Q: The target is the cytoplasmic chaperone TorD from Sphingomonas, possibly a single domain of it: MPQPIPSSSHDALRRAVECVGSQAALARLLGIAQPSVWKWLSKGKPLPAEYVLTVEAETGIPKEQLRPDLYRLVTEDPVVIESKGTLR
The starting binder is a nanobody, numbered sequentially along its chain: QVQLVESGGGLVQAGDSLRLACAASGITISNYFIGWFRQAPGKEREYIARITRSGRFTYYADSVKGRYTISRDNAKNTAYLQMNSLKPEDTANYYCAALEAGSPGSYRPYPAYWGQGTQVTVSS

In silico complex, binder last:
Amino acid sequence: MPQPIPSSSHDALRRAVECVGSQAALARLLGIAQPSVWKWLSKGKPLPAEYVLTVEAETGIPKEQLRPDLYRLVTEDPVVIESKGTLR
Amino acid sequence: QVQLVESGGGLVQAGDSLRLACAASGITISNYFIGWFRQAPGKEREYIARITRSGRFTYYADSVKGRYTISRDNAKNTAYLQMNSLKPEDTANYYCAALEAGSPGSYRPYPAYWGQGTQVTVSS
């Protein structure tokens, strides 16, 4: 049985690199220097917030996986308070 | 029903060019990477080309780099493989696939849907 991925946001960044092909390719997509991408990967960091939508558009990895701290999955009927929730 | 249908295969001479198409239905290919694979009789399926959702990044196996060009037309829900300077060793059944982002632990894009294949035969 494979071990769980240590961090879902870091896992999503590694998947983004594989999707575009290389750290250099990701840097080109984002308009930044490759050492920045390397630093994120080596330090276990998530993708910085300003690049999330660009990476989602190119790779299909959901923004909720790339930065779960900034984006949450929502249903069409948001659950904000149990006593006030409405299903449609 | 999801279908990927390859077309454009046939018999050609060494040095010729051929263009394959991969027409999709049941999915919107702008949501997927597209990959091309080939399989000669009795051999393992070989991954030969991939293109990202927007078409901005492409990747090729060394065996075809410089001779093949992958492209996509998301408005027509179709991807293409232009094959130039064909050699007898390019003879194979060619498959397109719609790829998703990698899974945990693997990180590589993986085929979610496969086409049925189109035969390319290159005579010497």

A: Every structure and effect described here is computed, not measured, with outcomes resting on a model's assessment of the predicted interface.

Q: What does R50H, in the binder's CDR2, do to the starting template?

A: It ranks worse. R50 only grazes target E18, C19 and G21, and with histidine the model cannot settle on a binding mode. Such light contacts do not explain the loss.

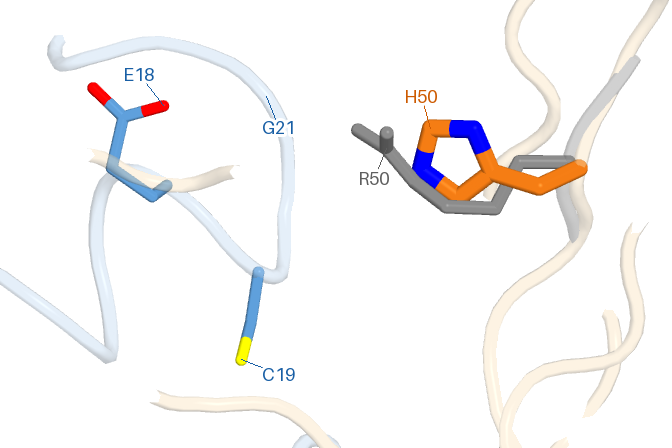
R50H near target E18, C19 and G21, with the candidate laid onto the template's pose, the old side chain gray, the new one orange and target residues blue. Here and below, any dashes link polar atoms that lie close in one sampled model; only those that persist from model to model count as bonds in the text.

Q: And P104G, in CDR3?

A: The predicted effect is negative. P104 just brushes target D11, and the glycine candidate has no reliable placement. Proline stiffens a loop and glycine loosens it, which may matter in this template.

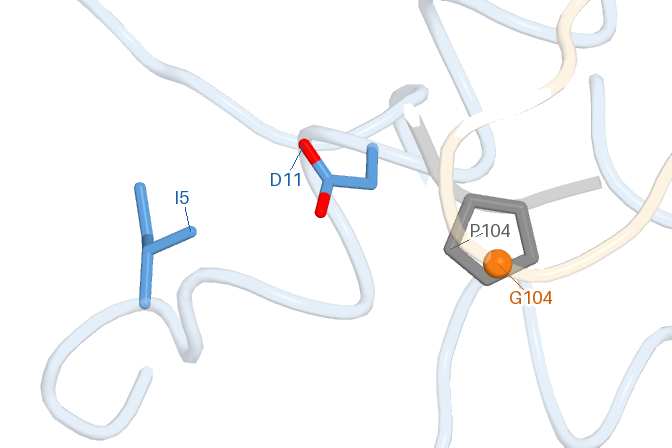
P104G with target I5 and D11.

Q: How does F57Y, in CDR2, fare?

A: The calculation disfavors it. F57 rests against target V20, A25, R28 and L29, a largely nonpolar helical patch. Tyrosine's added hydroxyl may suit that patch poorly, though the candidate's pose is too uncertain to show this.

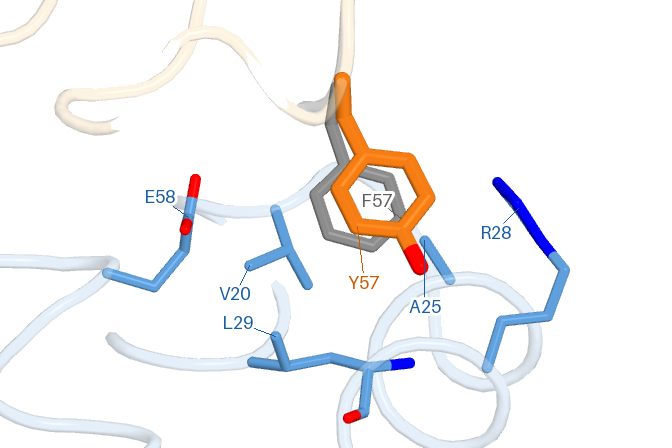
F57Y near target V20, A25, R28, L29 and E58, with the candidate laid onto the template's pose.

Q: What about F57W?

A: Predicted affinity falls, and again no dependable arrangement emerges. Tryptophan is aromatic but bulkier, so the site may be sensitive to ring size and shape.

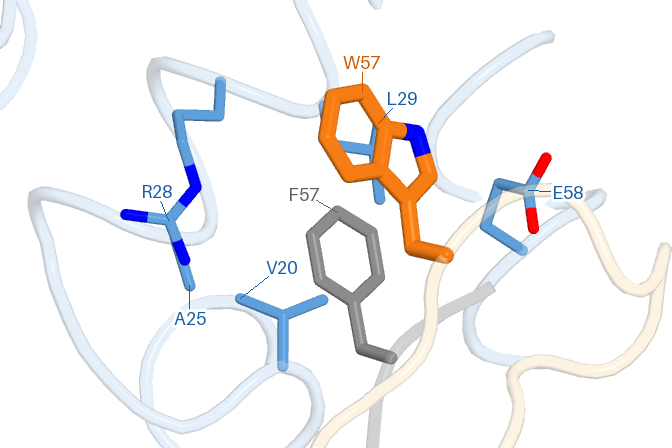
F57W with target V20, A25, R28, L29 and E58.

Q: What happens with P104V?

A: It is predicted to be harmful. Valine keeps a small nonpolar side chain but lacks proline's ring, and the model is unsure where this candidate sits. The faint original contact with target D11 offers little explanation.

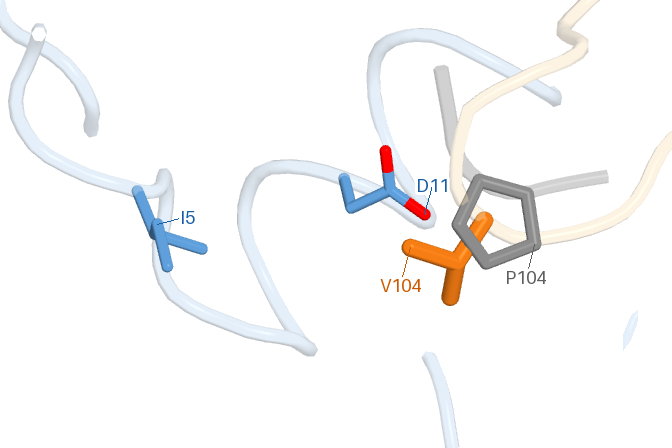
P104V with target I5 and D11.

Q: What does F33L do in CDR1?

A: It ranks far better and becomes the template. Leucine lies against target C19 and T59, as phenylalanine did, while binder R53 gains a backbone-to-backbone hydrogen bond with target E58. The smaller, still hydrophobic side chain plausibly lets neighboring CDR2 seat more closely.

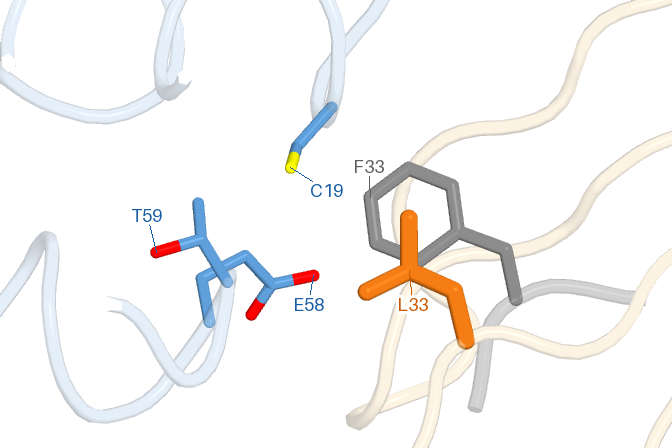
F33L with target C19, E58 and T59.

Q: How does F57Y fare with L33 in place?

A: The predicted effect is strongly negative. F57 here contacts target V20, A25, R28, L29 and E58. Tyrosine hydrogen-bonds to the backbone of R28 and L29 but leaves V20 and A25, and binder Y107 loses its contact with target E18. The new bonds apparently do not repay the lost packing.

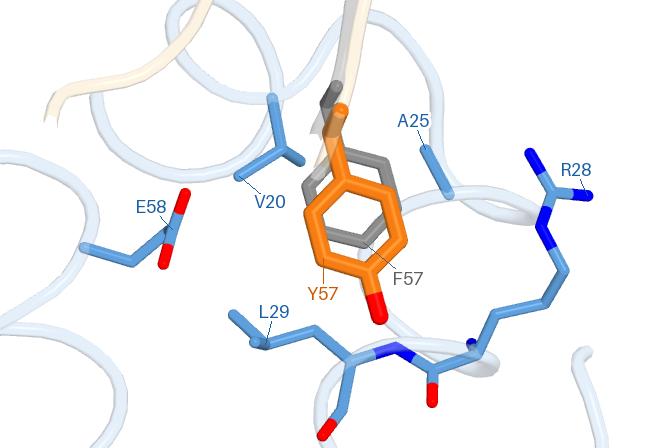
F57Y with target V20, A25, R28, L29 and E58.

Q: And P104G on this template?

A: Predicted affinity rises, and the mutation is carried forward. P104 only skims target D11 and R15, and glycine makes no consistent contact, so contacts do not explain the gain. Extra loop freedom may be useful once L33 is present: the same mutation ranked worse alongside F33.

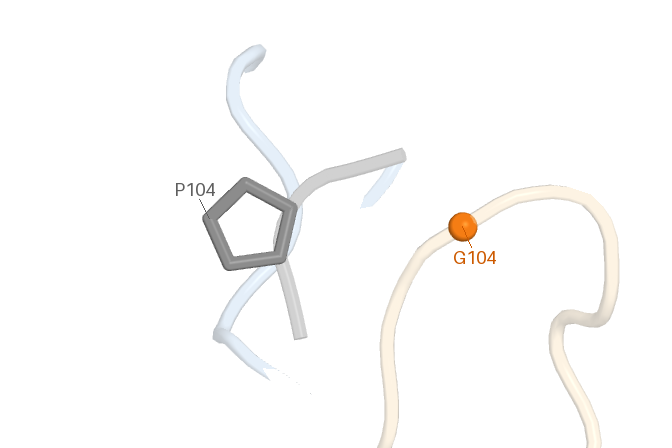
P104G, with the old binder laid onto the new pose and no target residue close enough to be drawn.

Q: What about S103R, next door in CDR3?

A: It is predicted to be harmless but no help, so the template keeps serine. Either side chain only grazes target R15, suggesting that this position lies at the edge of the interface, where even a large, charged residue can fit.

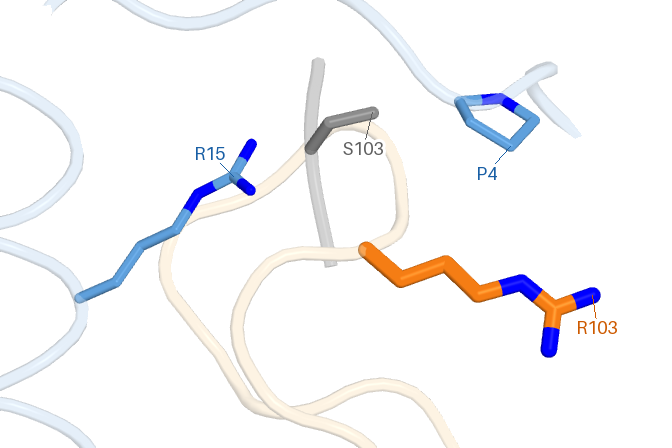
S103R near target P4 and R15, with the old binder laid onto the new pose.

Q: What does R53G do in CDR2?

A: Predicted affinity falls sharply. R53 hydrogen-bonds to the backbone of target E56 and lies along E58, T59 and G60, where a helix gives way to a loop. Glycine keeps only the backbone bond to E58, and binder T52 loses target V20. Binder R56 and A101 pick up contacts, but these seem a poor substitute for arginine's long side chain.

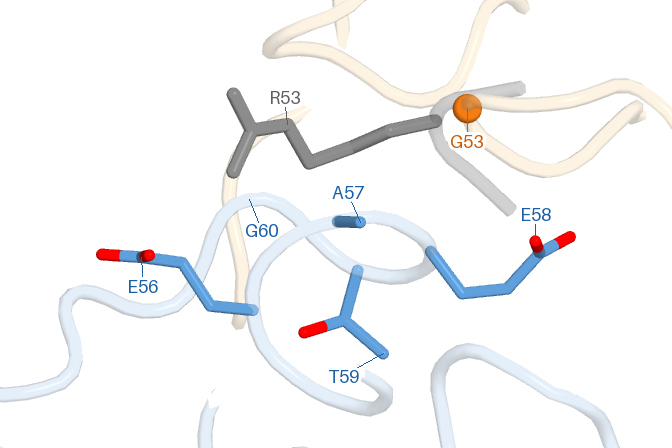
R53G with target E56, A57, E58, T59 and G60.

Q: And T52I, just before it?

A: This candidate ranks worse. Isoleucine keeps threonine's packing against target V20 and E58 but has no hydroxyl to hydrogen-bond with E58. Binder R56 also loses its bond to the target R28 backbone, and F57 leaves E58. Although binder R50 and S54 gain hydrogen bonds, the site seems to prefer a small polar residue.

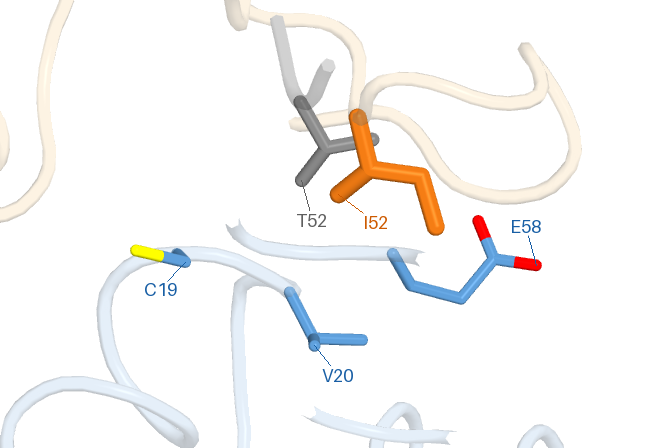
T52I with target C19, V20 and E58.

Q: How does F57L/R108L, spanning CDR2 and CDR3, turn out?

A: The pair is disfavored by the calculation. L57 retains target V20 and L29 but no longer reaches A25, R28 or E58. L108 settles against target E18, which arginine scarcely met. Binder R50 gains a bond to the target C19 backbone, while R56 loses its bond to R28. Reduced coverage at position 57 is a plausible cause, but neither mutation appears alone.

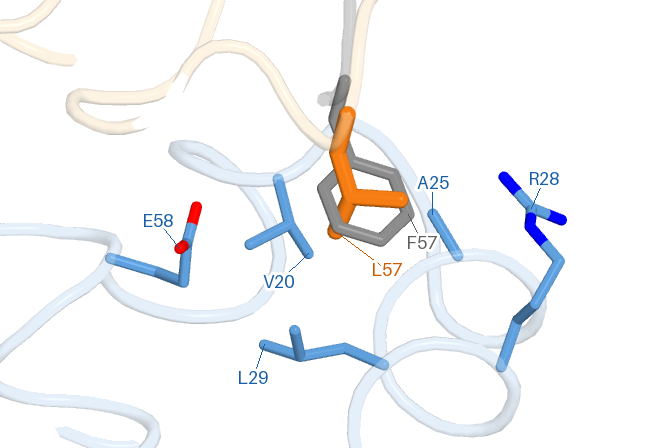
F57L with target V20, A25, R28, L29 and E58.

Q: What about A101P/G105E, both in CDR3?

A: The predicted effect is positive, and both mutations enter the template. Proline extends alanine's contact with target I61 to G60. The backbone hydrogen bond from position 101 to target R15 disappears, and binder G104 forms one instead. E105 sits near the like-charged target D11, normally a liability, where glycine had no steady contact. Proline may shape the loop usefully, but the credit cannot be divided.

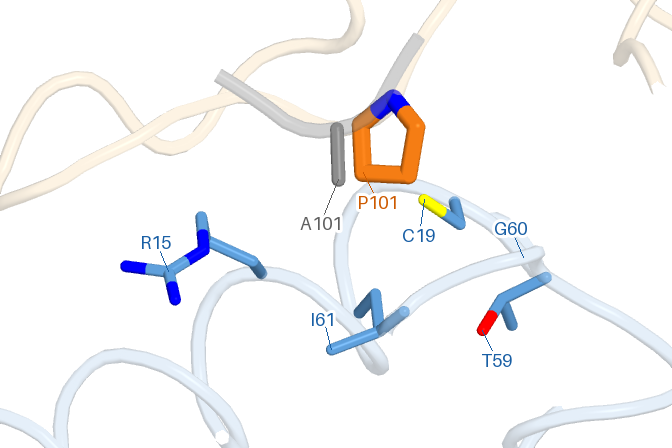
A101P with target R15, C19, T59, G60 and I61.

Q: What does R50H do in this setting?

A: Predicted affinity is essentially unchanged, and the template keeps arginine. R50 hydrogen-bonds to the backbone of target E18, and histidine bonds to the backbone of both E18 and C19. Binder Y59 gains contact with target G21, and E105 is no longer close to target D11. This template seems to accommodate a mutation that the starting design did not.

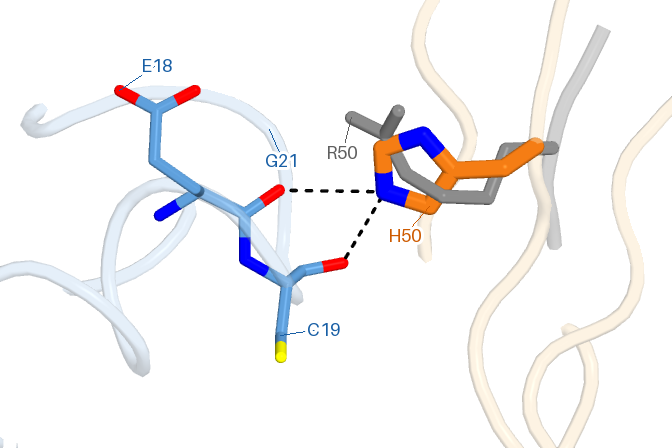
R50H with target E18, C19 and G21.

Q: And R50H/P109T, which adds a CDR3 mutation?

A: It ranks far worse. T109 replaces proline's packing on target E18 and C19 with a hydrogen bond to the C19 backbone, and H50 bonds to the backbone of C19 and V20 instead of E18. CDR2 rearranges: binder T58 and Y59 gain contacts, but T52 leaves target V20, and R53 and R56 lose their bonds to target E56 and R28. Since R50H alone is neutral here, P109T is the likely cause, by itself or together with histidine.

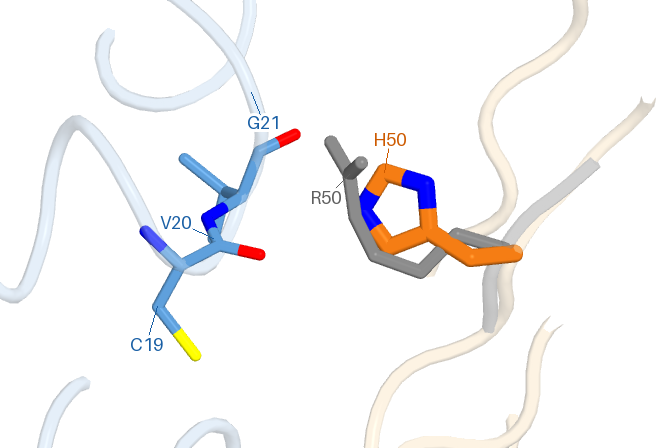
R50H near target C19, V20 and G21, with the old binder laid onto the new pose.

Q: What happens with L33N/T52H, in CDR1 and CDR2?

A: The pair is predicted to be very harmful, and the model finds no trustworthy pose. Asparagine puts a polar group where leucine meets target C19 and T59, while histidine brings a ring where threonine fits against V20 and bonds to E58. Either could disrupt the fit, and their effects cannot be separated.

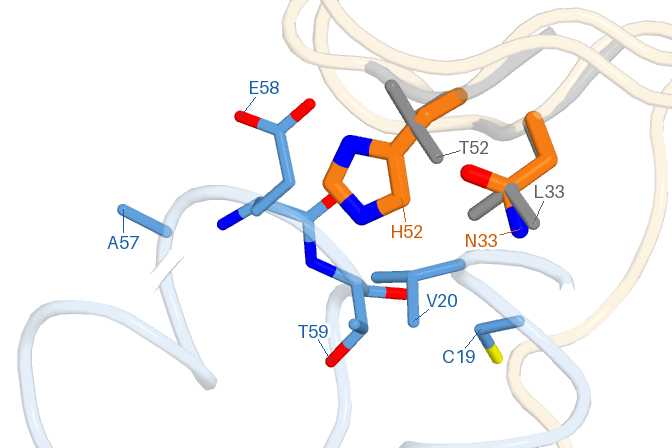
L33N/T52H near target C19, V20, A57, E58 and T59, with the candidate laid onto the template's pose.

Q: Which design ranks best overall?

A: The one carrying F33L/A101P/P104G/G105E, which ranks far better than the start and has a confidently predicted interface.
Its sequence is: QVQLVESGGGLVQAGDSLRLACAASGITISNYLIGWFRQAPGKEREYIARITRSGRFTYYADSVKGRYTISRDNAKNTAYLQMNSLKPEDTANYYCAALEPGSGESYRPYPAYWGQGTQVTVSS

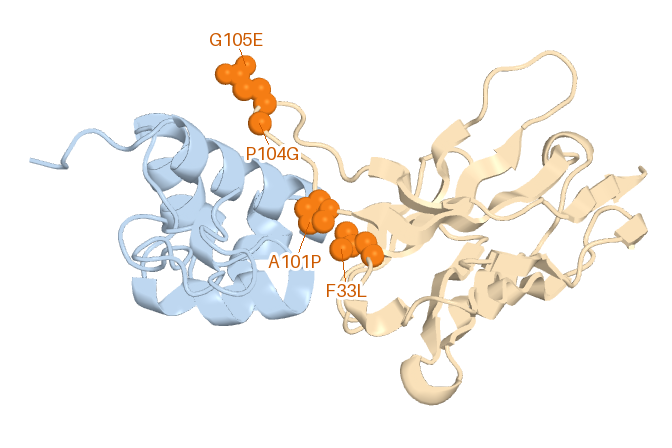
The whole final complex, with the target pale blue, the binder pale orange and side chains that differ from the start as orange spheres.

Q: What does this target want from a binder?

A: The predictions favor a medium-sized hydrophobic residue at binder position 33, with leucine well ahead of phenylalanine against target C19 and T59. In CDR2, they favor small hydroxyl-bearing residues, T52 and S54, bonding to target E58, and the long R53 side chain reaching target E56 through G60. Phenylalanine is preferred at 57, against target A25, R28 and L29, with binder R56 bonding to the R28 backbone.

In CDR3, the modelled interface uses P101 against target G60 and I61, the backbone of G102 and G104 for bonds to target R15, Y107 against target D11, R14 and R15, and P109 against target E18 and C19. S54, R56, G102 and Y107 are never varied, so their roles rest on contacts alone, and E105 is supported only together with P101. Positions 50 and 103 show some tolerance in the improved templates.

The calculations argue against tyrosine or tryptophan at 57, glycine at 53, isoleucine at 52, and probably leucine at 57 and threonine at 109. New hydrogen bonds are a poor trade when they displace established packing, and mutations at 50 and 104 need to be judged in the template that will carry them.